Interviewer: How does a small protein hold a surface that is part grease and part charge? Greasy side chains want to be buried, charged ones want a partner, and an exposed strand edge wants its backbone hydrogen bonds filled. This site, on the myotonic dystrophy protein kinase coiled coil domain-containing protein from Fungi, has all three. Here are the two chains.
Target sequence: MAAAKFEAEMQAFQALQREFTKVVQSRTQLESQLKENEMVSKEFDLLKDDATVYKLIGPVLVKQDRAEATTNVKKRIEFITSEIKRLEKQINEMEEKQEKKRSEMMQMQQALQAQRQQA
Starting binder, 65 residues: PSEEEAREVAIRIAVRDDGGEKEVIILMPEALSGRFRELVKQVDVSDVEALERVVERAKEEAAAQ

Computed backbone of the complex, before any changes:
Amino acid sequence: MAAAKFEAEMQAFQALQREFTKVVQSRTQLESQLKENEMVSKEFDLLKDDATVYKLIGPVLVKQDRAEATTNVKKRIEFITSEIKRLEKQINEMEEKQEKKRSEMMQMQQALQAQRQQA
Amino acid sequence: PSEEEAREVAIRIAVRDDGGEKEVIILMPEALSGRFRELVKQVDVSDVEALERVVERAKEEAAAQ
């Protein structure tokens, strides 16, 4: 029963590690998107008066209003930034869970080893 | 913003026509941008329709994958 409990906790720990990896990967992807949108915002700040902005919609390039396109990029940056902060909080919480579960599993392993030596 | 909009990139292209050279910025999905950048280097872009043809070719090559 103690060994079966340890194995169950090991499987739960491994599942937690897999979920943590997914969240970290999501944050990394959002950080890349943030950098790209910041570059777009900087490009809009440097646009010449005669430059035209198009957006690919299906097979067609549709002319965009420059002021609206600029505002939309800035709103996207704000959204992505808030999502990154949300994920960072989630990552910190998962790190605490991983450390707590790691400590509990080490205590279980030590107890199992002590029982085997007494047998 | 939608997840697709969050993955948009801006590609700056010079369009050369009889009136000279003008800058065009194309907002497109990141997934398409690499192939588009490679293909657009092989083409003299004289108008927006030329850019649309390059986009179509980039989509076809992505779909063949």
């Amino acid at each position: 029963m103690a060994a079966a409990k340890f194995e169950a906790e090991m499987q739960a720990f491994q599942a937690l590690q897999r979920e943590f990896t997914k969240v970290v990967q999501s944050r990394t992807q959002l950080e890349s998107q943030l950098k790209e949108n910041e570059m777009v915002s900087k490009e809009f700040d440097l646009l010449k008066d005669d430059a035209t902005v198009y957006k690919l919609i299906g097979p067609v390039l549709v002319k965009q209003d420059r002021a609206e396109a600029t505002t939309n990029v800035k709103k996207r940056i704000e959204f992505i930034t808030s999502e990154i902060k949300r994920l960072e909080k989630q990552i910190n919480e998962m790190e605490e869970k991983q450390e707590k579960k790691r400590s509990e599993m080490m205590q279980m392993q030590q107890a199992l080893q002590a029982q085997r030596q007494q047998a | 913003p939608s997840e697709e909009e969050a993955r948009e990139v801006a590609i700056r292209i010079a369009v050369r026509d009889d009136g000279g050279e003008k800058e065009v910025i194309i907002l497109m999905p990141e997934a398409l941008s690499g192939r588009f950048r490679e293909l657009v280097k092989q083409v003299d872009v004289s108008d927006v329709e030329a850019l649309e043809r390059v986009v179509e070719r980039a989509k076809e090559e992505a779909a063949a994958q």
What does the starting binder do there?

Designer: It lays a strand, residues 23 to 28, along the target's strand from Thr52 to Leu56. Binder Ile25 and Leu27 face the target's Phe44 and Val53, a helix around residues 48 to 59 covers the target's Leu56 to Leu61, and binder Glu8 and Arg12 pair with charges on the target's helices. All of this is modelled: no structure or effect discussed here has been tested at the bench, and every one is a computer prediction.

Interviewer: Start in the strand. The first mutant is L27K/Q42E/V45A. What happens?

Designer: Predicted affinity decreases sharply, and the binder no longer settles into a trustworthy position. Before the change, binder Leu27 sits against the target's Phe44, Val53 and Lys55, while its backbone pairs with Tyr54 and Leu56. Binder residues 42 and 45 have no lasting contact. A likely reason is that L27K puts a positive charge among greasy residues and beside another lysine, though the three substitutions aren't separated. The working design stays as it is.

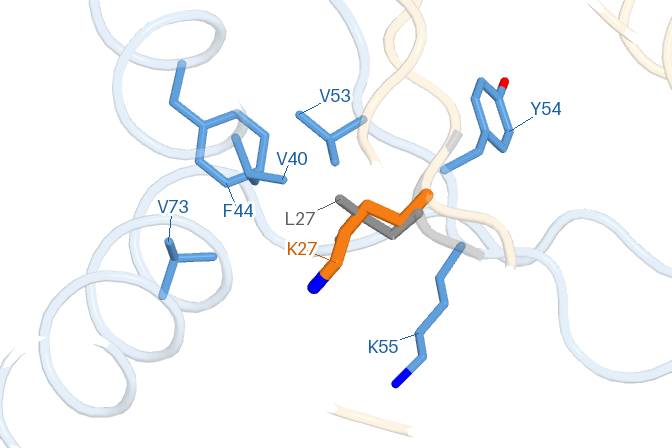
Close-up of L27K, with the old side chain in gray, the new one in orange, and target residues including Phe44, Val53 and Lys55 in blue. Here and below, any dashes link polar atoms that lie close in one sampled model; the text counts only contacts that most of the models share.

Interviewer: Next is E8M/I26F/K59W, which adds greasy bulk at three places. How does it fare?

Designer: This mutant's predicted affinity decreases. Binder Glu8 starts with salt bridges to the target's Lys55 and Arg76; Met8 only rests against Lys55. Phe26 adds Tyr54 to the existing Leu61 contact, and Trp59 swaps a hydrogen bond to the backbone of Gly58 for contact with Gly58 and Pro59. Elsewhere, binder Glu52 loses its hydrogen bond to the backbone of Leu61. Perhaps the added grease doesn't repay the lost polar contacts. The working design is unchanged.

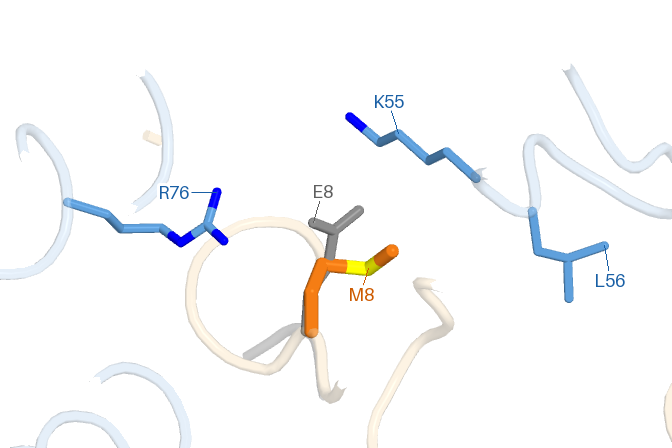
Close-up of E8M with target residues Lys55, Leu56 and Arg76.

Interviewer: What about I25R/L32A?

Designer: A large decrease in predicted affinity, with no reliable placement of the binder. Ile25 lies against the target's Phe44, Leu47 and Val53 and pairs through its backbone with Thr52 and Tyr54. Leu32 merely grazes Leu56. Arginine's charge probably suits that greasy patch poorly, but L32A comes along with it, so the blame can't be assigned. Neither substitution is kept.

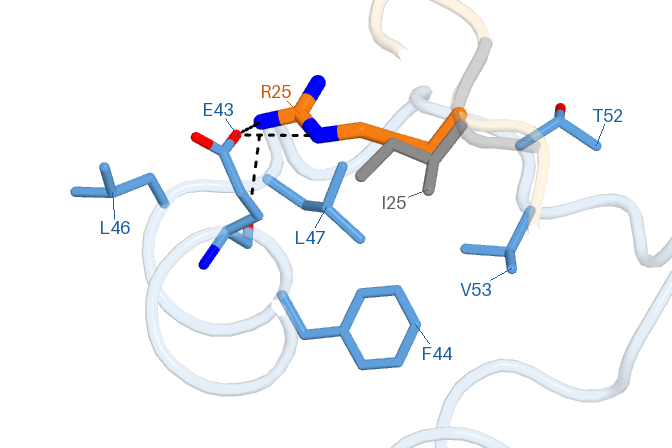
Close-up of I25R with target residues including Phe44, Leu47 and Val53.

Interviewer: A gentler strand change comes with P1N/L27I/K59E. Does it hold?

Designer: No, predicted affinity decreases sharply here too, and the modelled pose can't be relied on. Leu27 and isoleucine are equally greasy but differ in shape, so shape may matter against the target's Phe44 and Val53. K59E also reverses a charge where Lys59 bonds to the backbone of Gly58, whereas Pro1 has no steady contact to lose. The mutant can't tell these apart, and the working design stands.

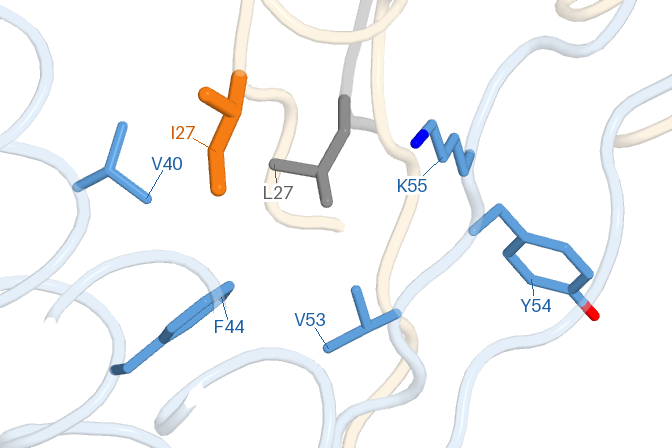
Close-up of L27I, laid onto the earlier design's pose, with target residues including Phe44, Val53 and Lys55.

Interviewer: Then A6H/E8W/L51W, with two tryptophans?

Designer: Predicted affinity falls a long way, and the model finds no dependable pose. Three contacts are at stake: the hydrogen bond from Ala6's backbone to the target's Asn37, Glu8's salt bridges to Lys55 and Arg76, and Leu51's contact with Leu61. All three side chains grow, so crowding is possible, but nothing shows which one matters. The working design carries on without them.

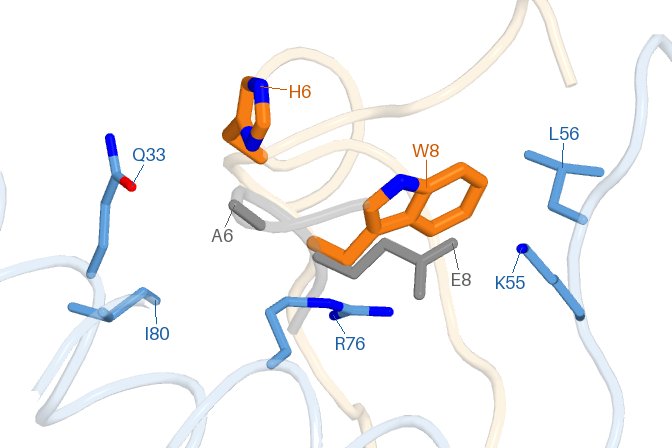
Close-up of E8W and A6H with target residues including Gln33, Lys55 and Arg76.

Interviewer: P1G/E8D keeps the negative charge at position 8. Is that enough?

Designer: It isn't: predicted affinity decreases sharply, again without a trustworthy pose. Aspartate has glutamate's charge on a shorter side chain, so it may reach the target's Lys55 and Arg76 less well. That seems a small cause for so large a drop, and the contacts don't explain the rest. Pro1 touches nothing steadily beforehand. The working design remains the start.

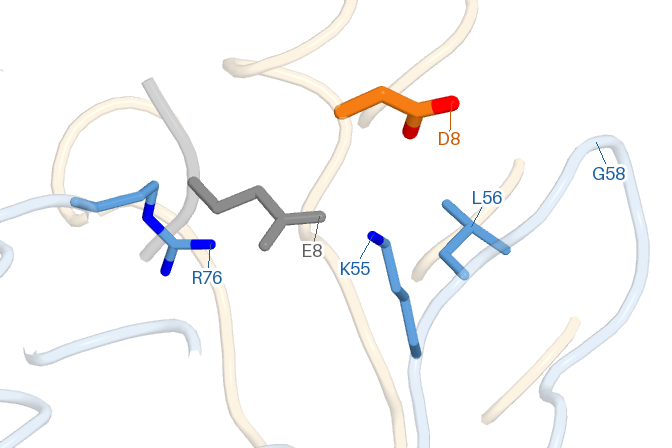
Close-up of E8D, laid onto the earlier design's pose, with target residues including Lys55 and Arg76.

Interviewer: Now the second half of the binder, with V48I/E52Q.

Designer: Predicted affinity increases. Gln52 hydrogen-bonds to the backbone of both Pro59 and Leu61 on the target, where Glu52 reaches only Leu61. Ile48 keeps Tyr54 but gives up Leu61, which binder Val55 now touches. Binder Glu3 also gains a hydrogen bond to Gln29, and Ala6 a contact with Gln33. An uncharged amide plausibly suits uncharged backbone better than a carboxylate does, though the two substitutions arrive together. Both are carried forward in the working design.

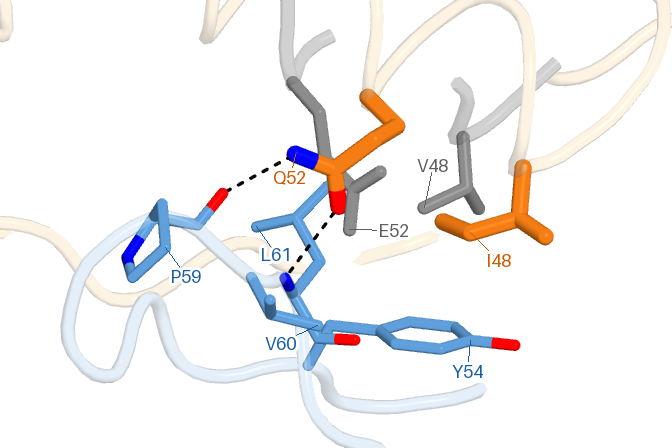
Close-up of E52Q and V48I with target residues Tyr54, Pro59, Val60 and Leu61.

Interviewer: On that new background, what does I25L/D47S do?

Designer: It brings a large decrease in predicted affinity, and the pose is lost. In the working design Ile25 touches the target's Leu47 and Val53 and pairs with Thr52 and Tyr54 through its backbone. Leucine is just as greasy, and Asp47 has no steady contact, so the contacts leave this result unexplained. The working design is kept.

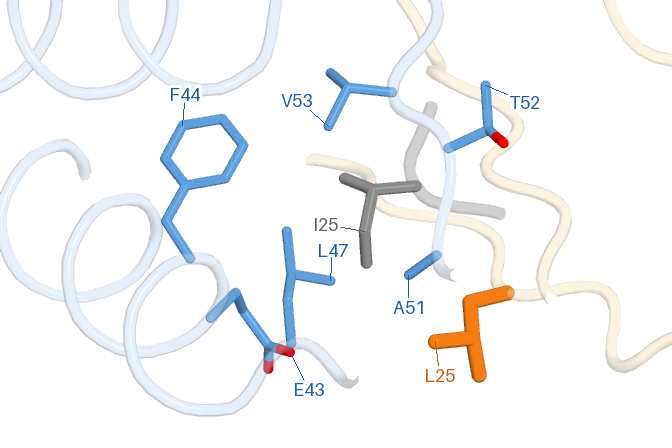
Close-up of I25L, laid onto the earlier design's pose, with target residues including Phe44, Leu47 and Val53.

Interviewer: And the same I25L paired with K59L instead?

Designer: Predicted affinity drops sharply again, this time with the binder sitting differently on the target. Leu25 ends up against Lys55, away from Leu47 and Val53, and its backbone pairing is gone. Leu59 finds no steady partner in place of Lys59's hydrogen bond to the backbone of Gly58. The lost strand pairing fits the drop, but why the binder shifts isn't clear. The working design doesn't change.

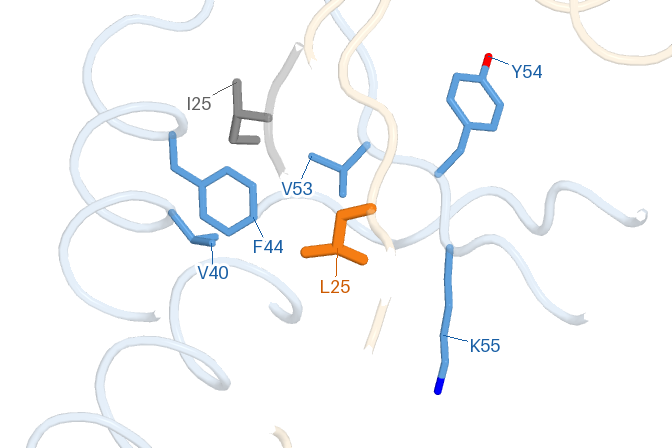
Close-up of I25L, the old binder laid onto the new pose, with target residues including Phe44, Val53 and Lys55.

Interviewer: I48S/Q52D returns to the helix. What does the model say?

Designer: Predicted affinity decreases. Ser48 only brushes the target's Tyr54, and Asp52 has little more than a glancing touch on Leu61, where Gln52 holds the backbone of Pro59 and Leu61. The Glu3 bond to Gln29 and Ile25's contact with Val53 also disappear. Both new side chains are shorter, which probably costs them their reach. Ile48 and Gln52 stay in the working design.

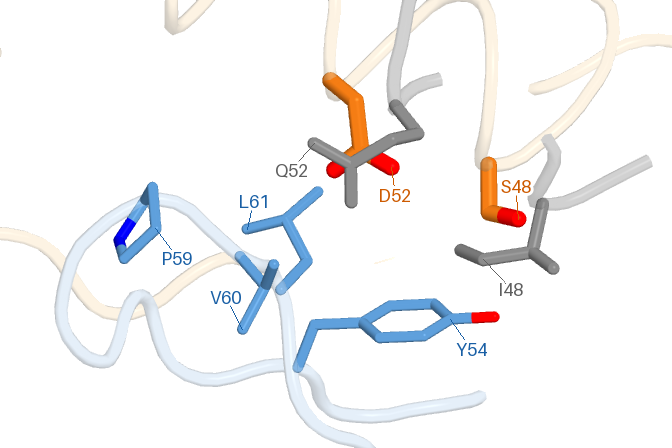
Close-up of Q52D and I48S with target residues Tyr54, Pro59, Val60 and Leu61.

Interviewer: How does E23D/K59S compare?

Designer: Its predicted affinity is essentially unchanged. Asp23 keeps the backbone pairing with the target's Thr52 but no longer rests on Lys48, and Ser59 has no steady contact in place of Lys59's bond to Gly58. Binder Arg7 also loses a salt bridge to Glu36, and Glu3 its bond to Gln29. These contacts may each be worth little, since losing them together costs almost nothing in the prediction. With no gain, the working design stays put.

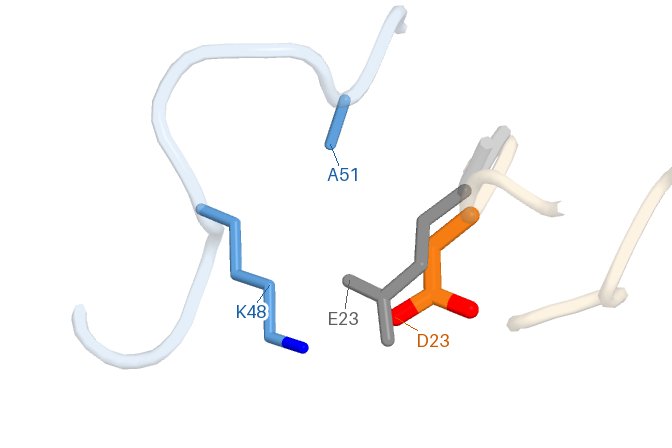
Close-up of E23D with target residues Lys48 and Ala51.

Interviewer: I26F/L51G/Q52W puts two aromatics near the target's Leu61. Does that pay?

Designer: Predicted affinity decreases sharply, even though contact grows in places. Phe26 reaches Tyr54 as well as Leu61, and Trp52 covers Tyr54, Val60 and Leu61. But Gln52's hydrogen bonds to the target's backbone vanish, as does Lys59's to Gly58, and Gly51 touches nothing. Greasy area may not replace those bonds, and glycine may also loosen the helix. The working design is retained.

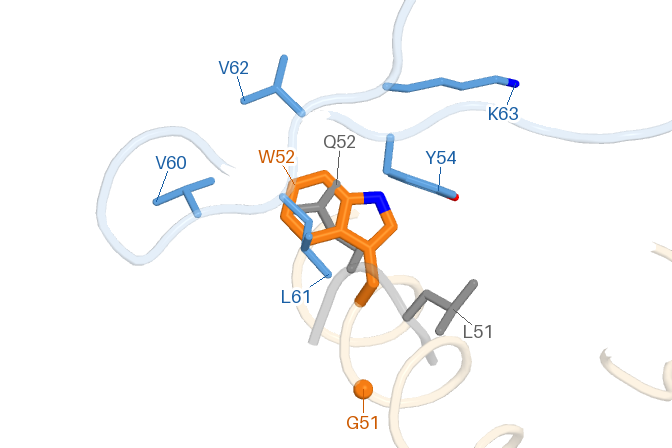
Close-up of Q52W and L51G, the old binder laid onto the new pose, with target residues including Tyr54, Val60 and Leu61.

Interviewer: I25L and K59L come back, now with a proline: I25L/E30P/K59L. What changes?

Designer: Predicted affinity increases. Leu25 meets the target's Phe44, Leu47 and Val53 and keeps its backbone pairing with Thr52 and Tyr54, while Leu59 rests on Pro59. Binder Arg12 gains Leu46 and Leu47, and Glu8 gains contact with Arg76, at the cost of small contacts from Pro1, Glu3 and Ala6. The only difference from the earlier I25L/K59L mutant is E30P, yet residue 30 touches nothing before or after. Proline may stiffen the binder near the start of its helix, but the contacts can't show it. All three substitutions join the working design.

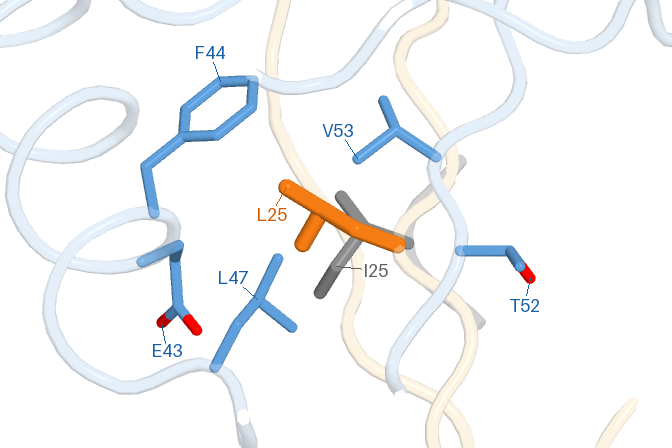
Close-up of I25L with target residues including Phe44, Leu47 and Val53.

Interviewer: Does P1S/V55A disturb this version?

Designer: Hardly: predicted affinity stays about level. Ser1 loses Pro1's contact with the target's Phe79, and Ala55 only skims Leu56 where Val55 meets both Leu56 and Leu61. Both are small greasy contacts, perhaps near the edge of what matters. The working design keeps Pro1 and Val55.

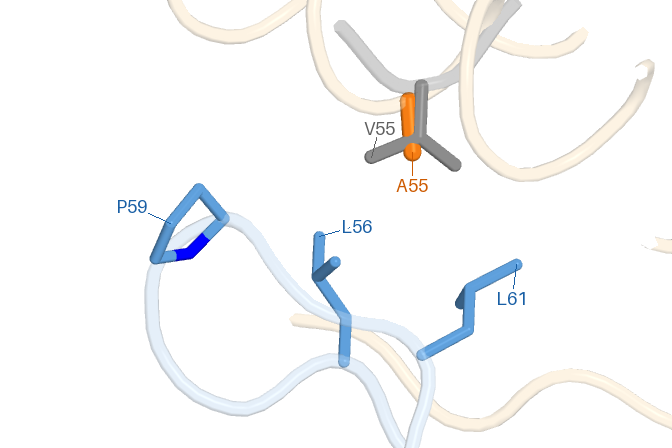
Close-up of V55A with target residues Leu56, Pro59 and Leu61.

Interviewer: A10S/L25I puts the isoleucine back. What follows?

Designer: A sharp decrease in predicted affinity. Ile25 keeps the target's Leu47, Val53 and the backbone pairing but loses Phe44. Ser10 holds on to Val40 and lets go of Glu43. Arg12 drops Leu46 and Leu47, and Glu23 its hydrogen bond to the backbone of Lys48. Less greasy contact around Phe44 fits the drop, but A10S may share in it. Leu25 and Ala10 remain in the working design.

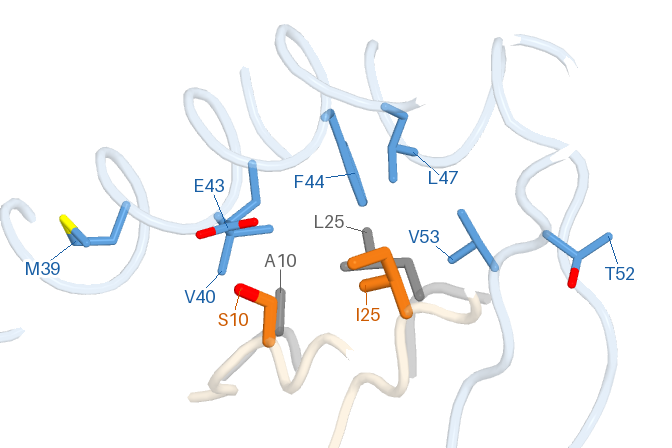
Close-up of L25I and A10S with target residues including Val40, Glu43, Phe44 and Val53.

Interviewer: And a larger ring in the strand, with D18E/L27F/E60A?

Designer: Predicted affinity decreases. Phe27 keeps every contact of Leu27, backbone pairing included, and adds the target's Val40. Residues 18 and 60 touch nothing either way, and Glu8 loses its contact with Arg76. The ring may be too large to fit without strain, but the contacts alone don't reveal a cost. Leu27 stays in the working design.

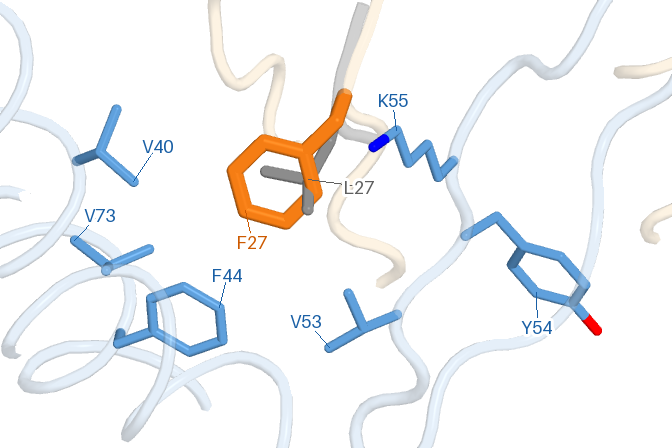
Close-up of L27F with target residues including Val40, Phe44, Val53 and Lys55.

Interviewer: A6D/E8W tries tryptophan at position 8 again. The result?

Designer: Predicted affinity is nearly the same as before. Trp8 gives up the salt bridges to the target's Lys55 and Arg76 and lies against Lys55 instead. Asp6 has no steady contact, where Ala6 only grazes Arg76. An aromatic ring can sit well against a lysine side chain, which may offset the lost charge pairing. The working design keeps Ala6 and Glu8.

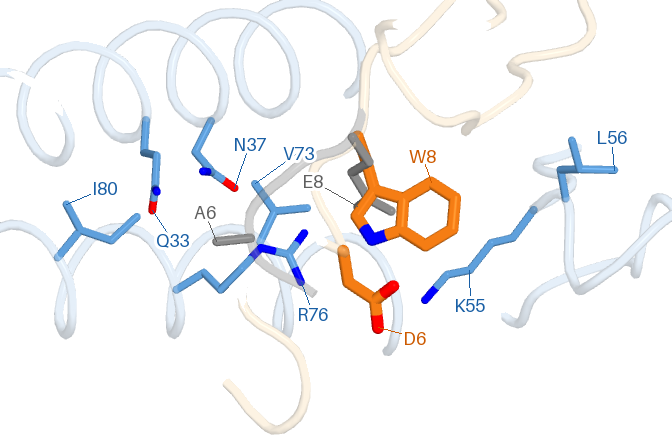
Close-up of E8W and A6D with target residues including Lys55, Val73 and Arg76.

Interviewer: Then L27A/Q52E, one substitution in the strand and one in the helix?

Designer: Predicted affinity decreases sharply, and the binder shifts on the target. Ala27 touches only Leu47, having lost Phe44, Val53, Lys55 and its backbone pairing, and Glu52 has no steady contact. Alanine probably leaves too little grease to hold the strand in place, though Q52E may contribute. The working design stays as it stands.

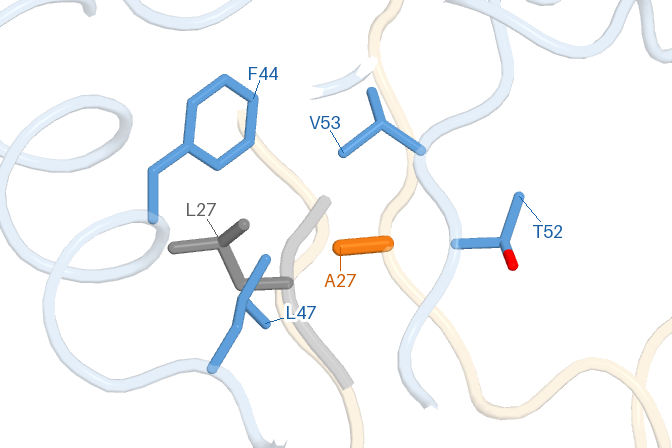
Close-up of L27A, the old binder laid onto the new pose, with target residues Phe44, Leu47, Thr52 and Val53.

Interviewer: And E23A/L27N/L59E?

Designer: Another steep decrease in predicted affinity, with no pose to trust. At stake are Glu23's contacts with the target's Lys48, Leu27's with Phe44, Val53 and Lys55, and Leu59's with Pro59. Asparagine is polar and likely a poor match for the greasy patch, but the three substitutions can't be told apart. None is adopted.

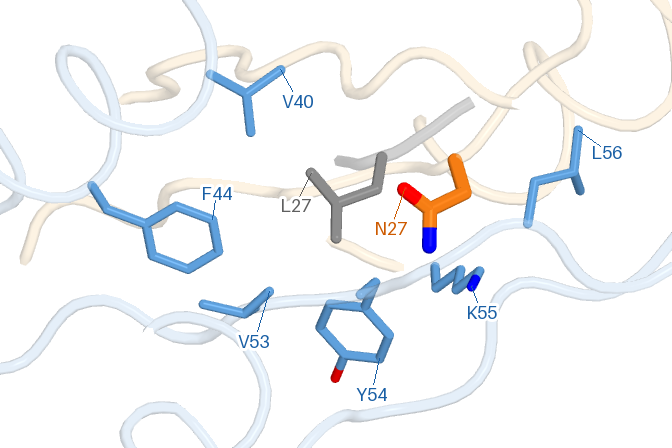
Close-up of L27N, laid onto the earlier design's pose, with target residues including Phe44, Val53 and Lys55.

Interviewer: So which design comes out best?

Designer: The I25L/E30P/K59L mutant, which also carries V48I/E52Q. Its predicted affinity is far above that of the starting binder.
Best design: PSEEEAREVAIRIAVRDDGGEKEVLILMPPALSGRFRELVKQVDVSDIEALQRVVERALEEAAAQ

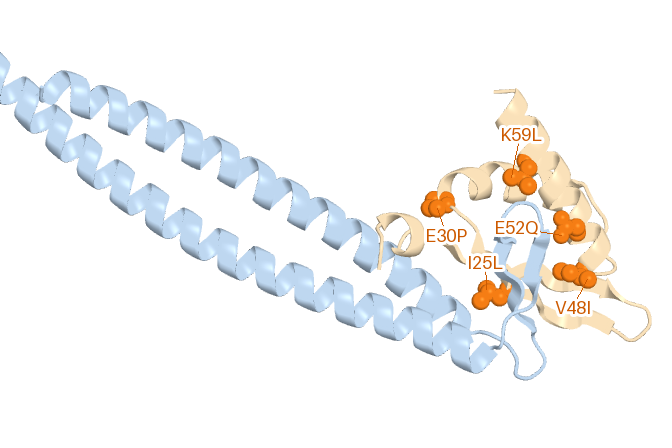
The whole final complex, with the target in pale blue, the binder in pale orange, and the side chains that differ from the start shown as orange spheres.

Interviewer: What does this target want from a binder?

Designer: The predictions favor a strand that pairs with the target's Thr52 to Leu56 and turns grease toward Phe44, Leu47 and Val53. Position 27 wants leucine: lysine, isoleucine, phenylalanine, alanine and asparagine all come with decreases, though never alone. Position 25 also wants grease, not arginine, but leucine there depends on its company. It fails alongside K59L and succeeds once E30P is added, a reminder that a residue touching nothing can still matter.

In the helix, position 52 favors glutamine, which bonds to the backbone of Pro59 and Leu61; aspartate, glutamate and tryptophan all appear in weaker mutants. Isoleucine suits position 48 against Tyr54, and serine looks too small. Position 59 accepts leucine in the best design and serine at little cost, while glutamate appears only in sharp decreases.

Near the target's Lys55 and Arg76, glutamate at position 8 is the safest choice. Tryptophan is tolerated in one mutant but not in another, and aspartate and methionine both come with losses. The edges look more forgiving, since P1S/V55A and E23D/K59S change little. What to avoid is charge or polarity against the Phe44 patch, and bulk that costs backbone hydrogen bonds. Most of these substitutions travel in groups, so each lesson is a lead to test one change at a time.